User: Which surface of the target does this minibinder cover? The target is a C2 domain-containing protein from commelinids, possibly just one domain of it.

Target: MSIHGLILEVRVTGCRKLRDTEFFTRQDPYVVLEYATTKLRTRTCTDGGKNPTFDEKFHIPLVEGLRELTVNVWNSNTLSHDDFIGSGRFVVLTFSHTVNSVIII

Starting binder: MARRRRLDVRERERDAFEDADGRRTRVRERLRVTGDPAGGRFTVTSRRRPLDDPDAAFDLTLEYTFIPADAAAD

This is the structural model for those sequences.
Amino acid sequence: MSIHGLILEVRVTGCRKLRDTEFFTRQDPYVVLEYATTKLRTRTCTDGGKNPTFDEKFHIPLVEGLRELTVNVWNSNTLSHDDFIGSGRFVVLTFSHTVNSVIII
Amino acid sequence: MARRRRLDVRERERDAFEDADGRRTRVRERLRVTGDPAGGRFTVTSRRRPLDDPDAAFDLTLEYTFIPADAAAD
């Protein structure tokens, strides 16, 4: 059990083709990353619309046996609750050696 | 051809469920991975297409780099 010595650097590059949650204005997306007890959030891409870019890095210590990084995309609202746009699950395998073959999802 | 790394271009499709506030949506997820195994860096793009709402499809791109903890300390 040697995952203890690995850090995952994750760059959240951006999204494309997000659905619109606002009728008259461009939406303001942000991304929330969850892994184990770690919950991180990008800055809001103000007026990012359907194709926001974040280009923001995070360092996440890997946890043995936890293979999924959960990502949720939200629209930030000032006067009301934020809107859920969508989510994704990325398999974060301890498998640097699986980079040579297949990333298991 | 010796100039290209092909381990790094993987595409897989699977059906899955996406949860949002108690609602489950069936999605088709395609994961595309490209990378540089010698450098321990790779890019993952997840394309998700909800089967019930094709207008909700979107792409999300992450770049992963695996770093030894002692190298990240300084």

Expert: It covers a strand edge and the hydrophobic surface beside it. The binder's fourth strand pairs with the target's backbone from Ile7 to Arg16, while its other strands reach the region from target Phe84 to Phe90. Every structure and binding outcome here is computed, not measured.

User: The first round is T61S. Binder Thr61, in the fourth strand, pairs with target Thr13 and Gly14 and rests against Thr13. What happens?

Expert: Predicted affinity is essentially unchanged, so the start remains the running best. Serine keeps the backbone hydrogen bonds, suggesting that threonine's methyl group is dispensable.

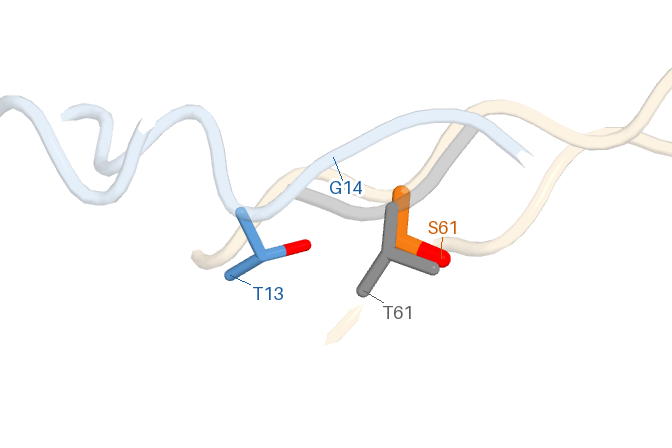
T61S beside target Thr13 and Gly14, with the old side chain gray, the new one orange and target residues blue. In every panel, a dashed line is a polar contact in that particular model; the text counts only contacts that most of the models share.

User: And S46T, in the third strand, where serine touches target Phe90?

Expert: It scores level with the running best and is not kept. Threonine, also small, meets the same ring.

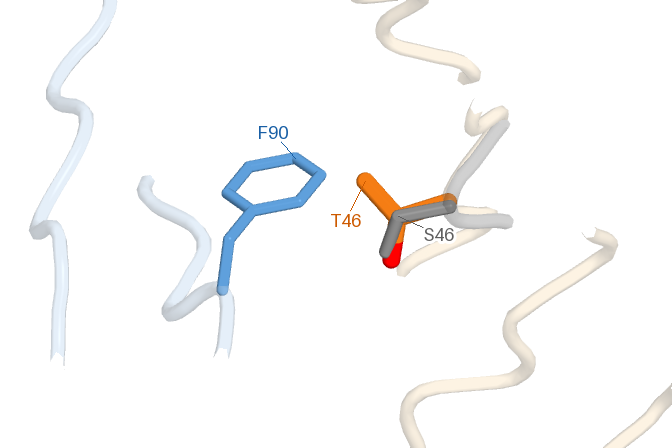
S46T beside target Phe90.

User: What about S46Y, A56D and F58L together? Besides that serine, they replace a loop alanine grazing target Arg19 and a fourth-strand phenylalanine against target Lys17, Leu18, Val73 and Gly86.

Expert: Predicted affinity is lower, and no reliable binding arrangement emerges. Crowding by tyrosine or loss of the phenylalanine ring could be responsible.

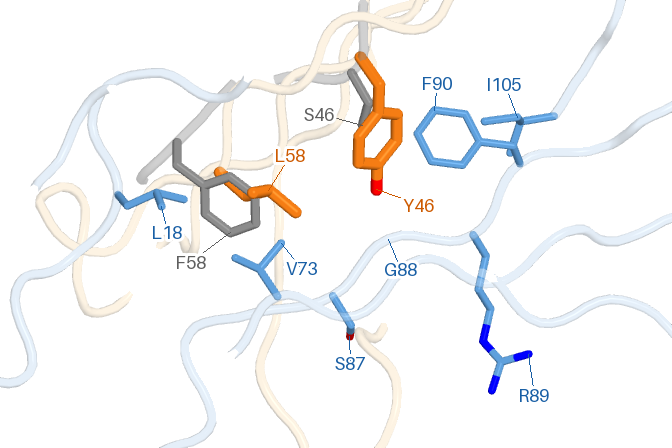
F58L and S46Y with target Leu18, Val73 and Phe90.

User: Binder Glu63 pairs backbones with target Arg11 and lies against it. How does E63T fare?

Expert: It scores below the running best. The binder's placement becomes uncertain, perhaps because a long, negative side chain suits the positive arginine.

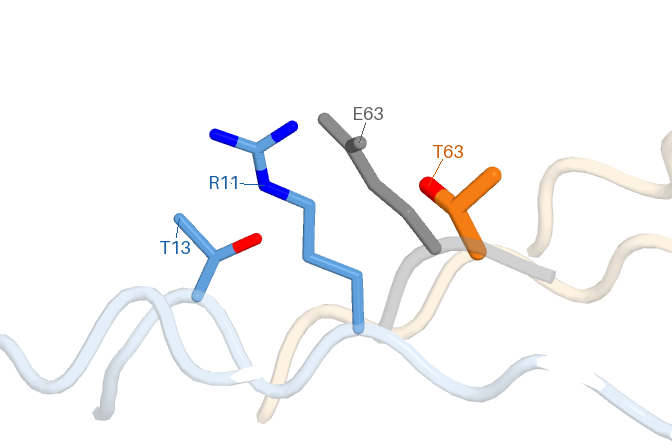
E63T near target Arg11 and Thr13.

User: And L7R, at a loop position with no lasting target contact?

Expert: The two designs are comparable by the score, so leucine stays. Arginine finds no steady partner either.

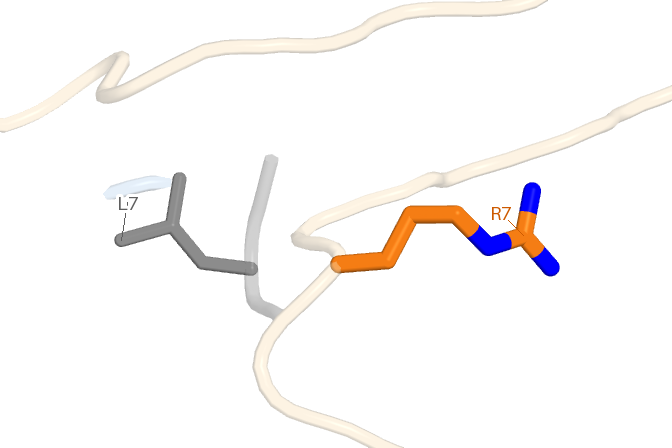
L7R, with the old binder overlaid on the new pose and no target residue near enough to draw.

User: What does E63A do to the contact with target Arg11?

Expert: This design is inferior by the score and has no dependable pose. Alanine, like threonine, lacks glutamate's charge and reach, which may explain both results.

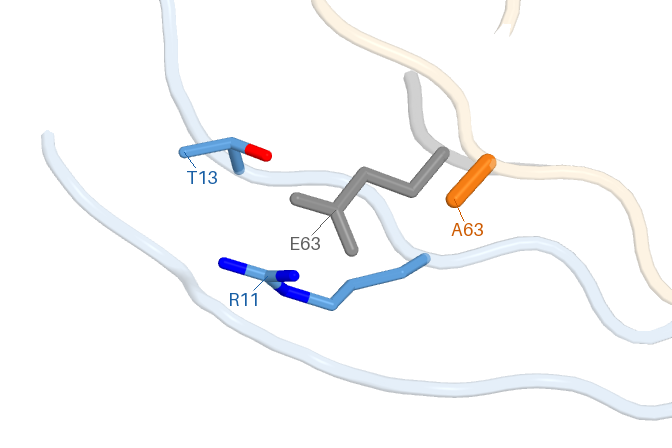
E63A near target Arg11 and Thr13.

User: How about L60T, where the fourth-strand leucine touches target Val71 and Phe90?

Expert: Predicted affinity is far higher, making this the running best. Threonine contacts target Cys15 and Phe90, and binder Glu29 gains a salt bridge to target Arg89, although binder Arg48 leaves target Ser87. A smaller, strand-favoring side chain may let the sheets fit together better.

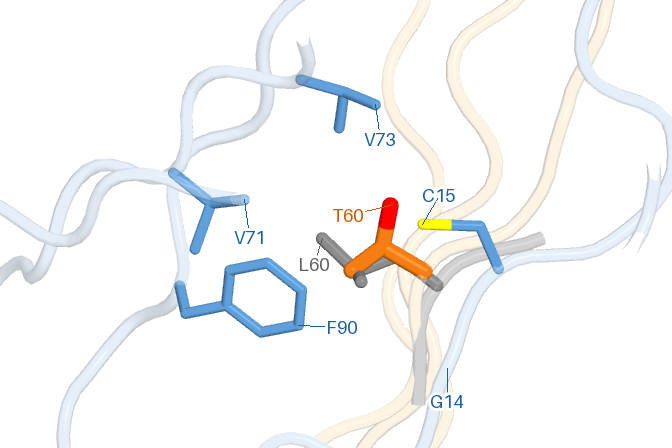
L60T among target Cys15, Val71 and Phe90.

User: This round combines A20I, E29L and E63Q. The first-strand alanine touches target Phe84, and the glutamates form salt bridges with target Arg89 and Arg11, respectively.

Expert: It scores far below the running best, without a trustworthy pose. Losing both charge pairs is a plausible cause, though the bulkier isoleucine could contribute.

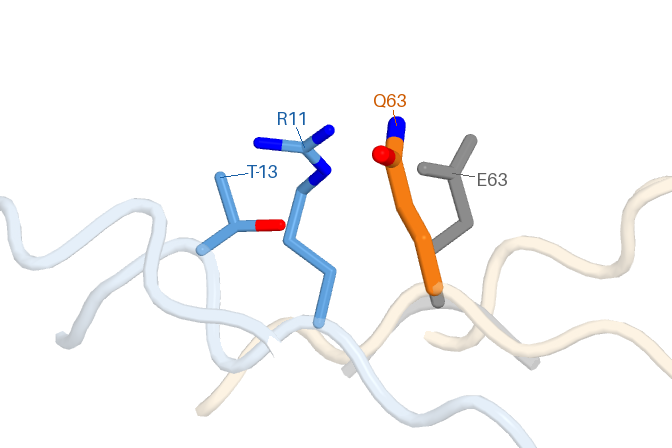
E63Q near target Arg11 and Thr13.

User: And L62V with E63T? Binder Leu62 sits against target Val10, Val12 and Phe90, next to the glutamate that bridges to target Arg11.

Expert: Predicted affinity is much lower, and the complex is poorly defined. E63T was already unfavorable alone, and the shorter valine may also loosen hydrophobic packing.

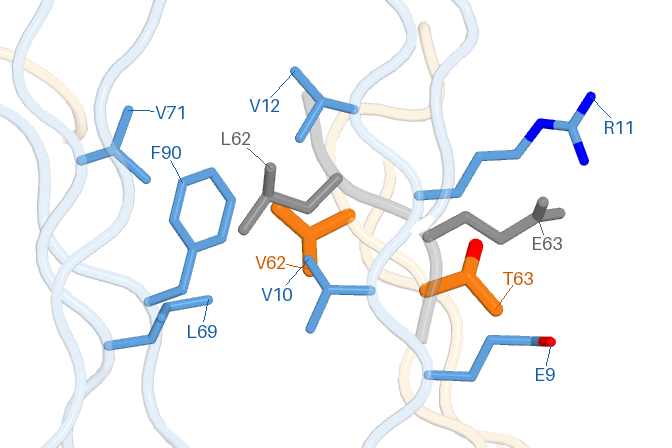
L62V and E63T with target Val10, Arg11, Val12 and Phe90.

User: What about E29H with Y64L? The second-strand glutamate bridges to target Arg89. The fourth-strand tyrosine touches target Leu8 and Val10 and hydrogen-bonds to the backbone of target Val91.

Expert: The pair scores above the running best and is carried forward. Histidine lies along target Ser87, Gly88 and Arg89, while leucine keeps target Leu8 and Val10 and adds Ile104. This packing may outweigh the lost polar bonds, but neither edit can be credited alone.

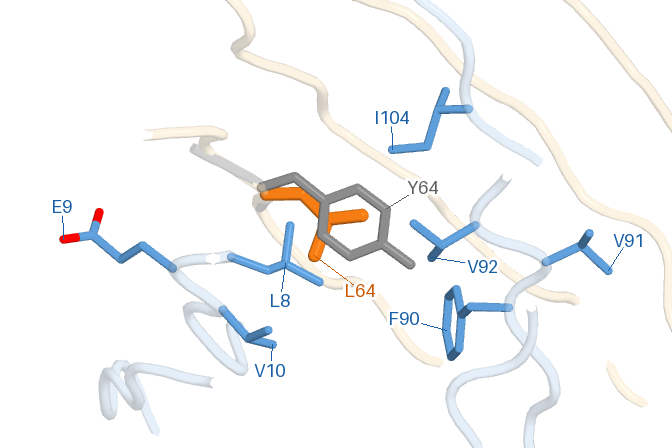
Y64L with target Leu8, Val10 and Ile104.

User: Binder Phe66, in the fourth strand, meets target Leu8, Leu62, Val92 and Ile104. What does F66Y do?

Expert: It is far inferior by the score. Tyrosine hydrogen-bonds to the backbone of target Leu93, but the binder shifts and its Arg14 loses a salt bridge to target Glu68. Accommodating the hydroxyl may disturb the wider interface.

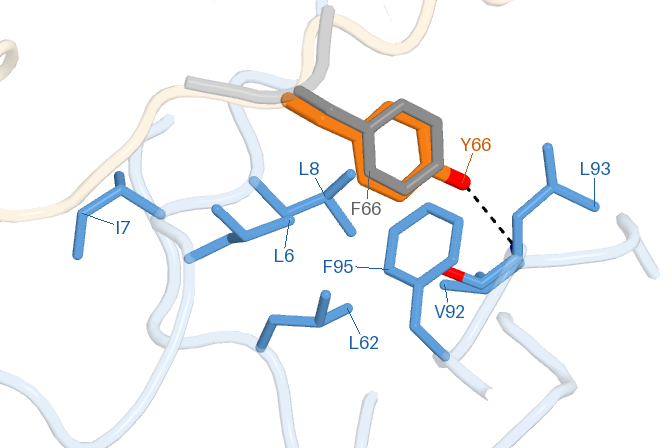
F66Y with target Leu8, Leu62, Val92 and Leu93.

User: And H29L with L64N? The histidine covers target Ser87 through Arg89, and the leucine touches target Leu8, Val10 and Ile104.

Expert: Predicted affinity is far lower, with no reliable placement. Polar asparagine probably suits that greasy patch poorly, though losing histidine may matter too.

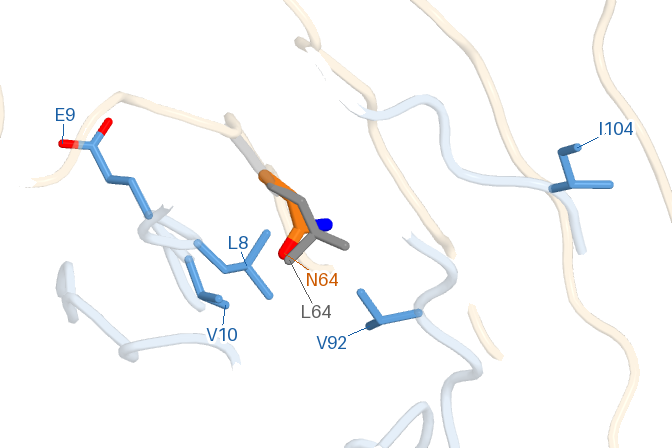
L64N with target Leu8, Val10 and Ile104.

User: How about E18S? This first-strand glutamate lies against target Phe84, Gly86 and Ser87, hydrogen-bonding to that serine's backbone and side chain.

Expert: It scores far below the running best. The new serine retains only target Phe84, apparently too short to make those hydrogen bonds.

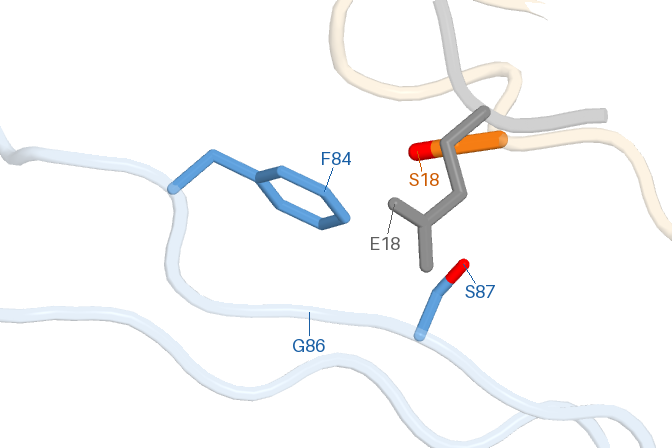
E18S with target Phe84, Gly86 and Ser87.

User: What of R10P, G39R and F66Y? In the binder's loops, Arg10 grazes target Ile105 and Gly39 has no steady partner. Its Phe66 touches target Leu8, Leu62, Val92 and Ile104.

Expert: The combination is superior by the score and becomes the running best. Proline meets target Thr94, while arginine makes no lasting contact. Tyrosine touches target Leu8, Leu62, Phe95, Ser96 and Val99 and hydrogen-bonds to the backbone of target Val92. Since F66Y alone was unfavorable, the loop edits seem to change how it fits, perhaps through proline's stiffness.

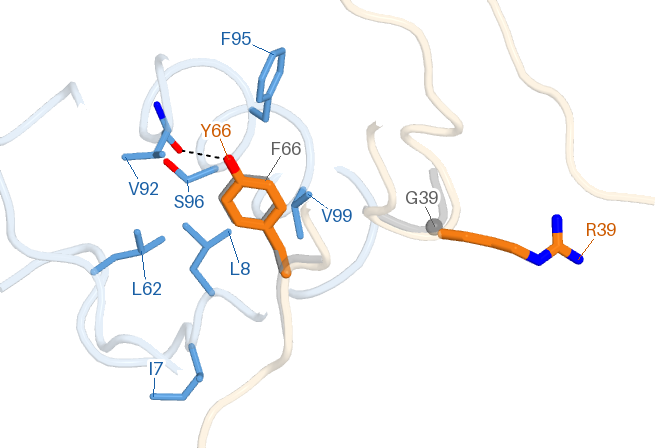
F66Y and G39R, with target Leu8, Val92, Phe95 and Val99.

User: Now E18S, V27H and R39W? The glutamate bonds to target Ser87, the second-strand valine skims that residue, and the loop arginine has no stable contact.

Expert: Predicted affinity is much lower. The binder moves, and none of the new residues holds on to the target. E18S could be enough to explain this, given its effect alone.

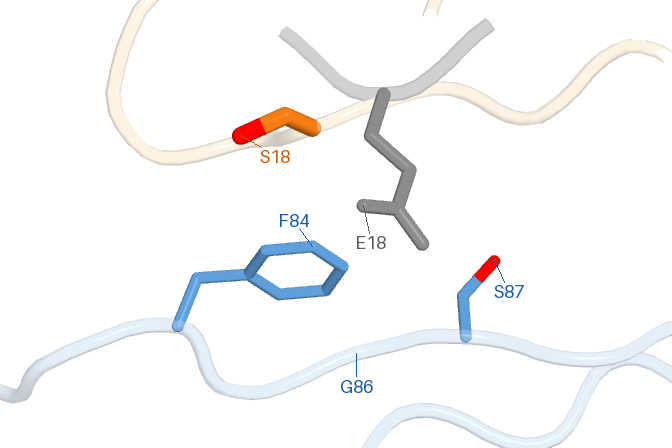
E18S near target Phe84, Gly86 and Ser87.

User: And S46F? Binder Ser46 now hydrogen-bonds to the backbone of target Arg89 and touches target Phe90.

Expert: That scores below the running best. Phenylalanine trades those contacts for target Ser87 and Gly88. With threonine tolerated earlier and tyrosine part of an unfavorable set, this position seems to prefer small side chains.

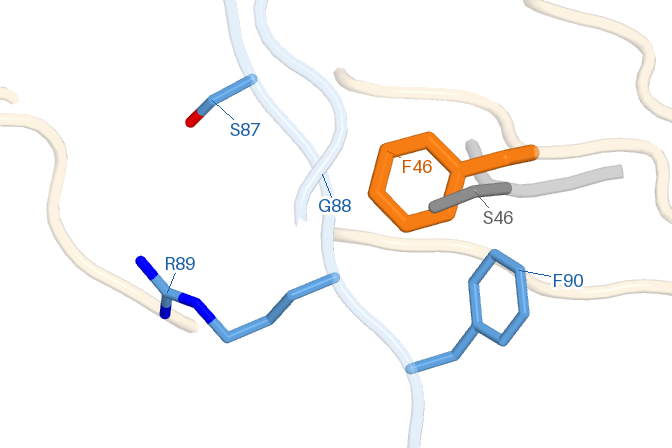
S46F along target Ser87 through Phe90.

User: What about the loop edits A38D and A57V? The first alanine has no steady contact, and the second brushes target Lys17.

Expert: Predicted affinity hardly moves, and neither is kept. Both positions stay peripheral, which probably explains the indifference.

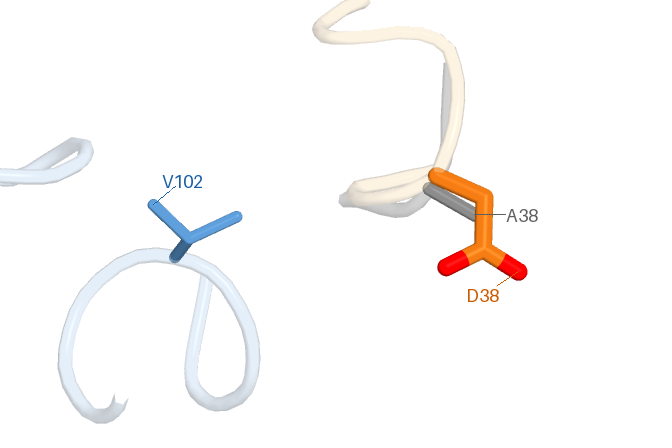
A38D with target Val102.

User: How do F42Y, T61D and L64Y fare? The third-strand phenylalanine touches target Phe95, the threonine pairs with target Thr13 and Gly14, and the leucine meets target Leu8, Val10 and Phe95.

Expert: Together they are far inferior by the score. Aspartate keeps the pairing and gains a salt bridge to target Arg16, but both tyrosines contact target Leu93 instead of Phe95. Disrupted packing around that ring may be the cost, though no edit is isolated.

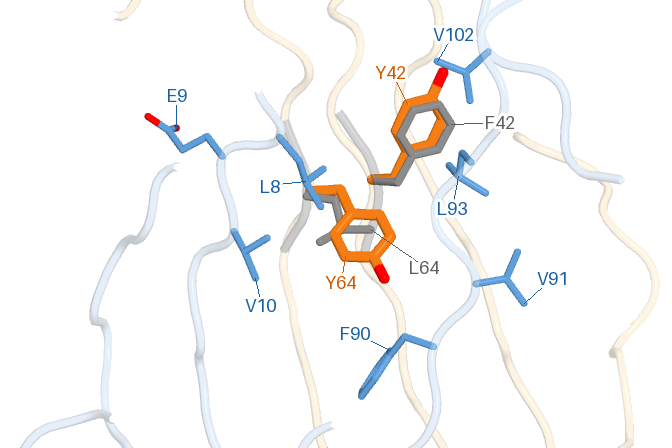
L64Y and F42Y with target Leu8, Val10, Leu93 and Val102.

User: And V27K with T61I? The valine only skims target Ser87, while the threonine pairs with target Thr13 and Gly14.

Expert: This scores far below the running best. No convincing pose emerges, so contacts cannot explain the drop.

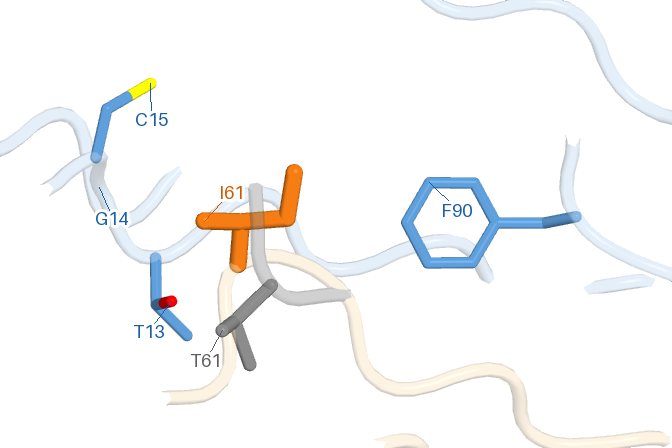
T61I near target Thr13, Gly14 and Cys15.

User: Which design is best overall, and what does this target want?

Expert: The best carries L60T, then E29H and Y64L, then R10P, G39R and F66Y. Its predicted affinity is far higher than the start's, and its interface is confidently modelled.

Final binder: MARRRRLDVPERERDAFEDADGRRTRVRHRLRVTGDPARGRFTVTSRRRPLDDPDAAFDTTLELTYIPADAAAD

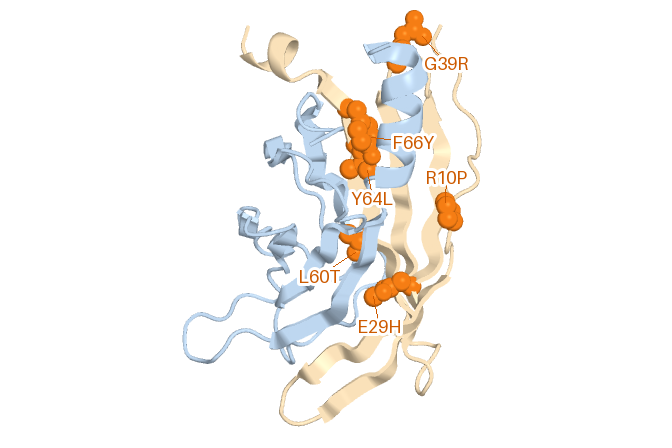
The final complex, with the target pale blue, the binder pale orange and side chains that differ from the start as orange spheres.

The predictions favor a binder strand, from Asp59 to Ile67, paired with the target's edge. Along it they favor compact Thr60 by target Cys15 and Phe90, and acidic Glu63 opposite target Arg11. Hydrophobic binder residues Phe58, Leu62 and Leu64 supply packing, though each was changed only alongside other edits.

Elsewhere they favor binder Glu18 for hydrogen bonds to target Ser87, with binder His29 nearby, and a small residue at binder position 46. Binder Phe42, Leu64 and Tyr66 gather around target Phe95, with the tyrosine favored only alongside the loop edits. The predictions argue against shortening binder Glu18 or Glu63, placing a large ring at position 46 and, less certainly, making position 64 polar.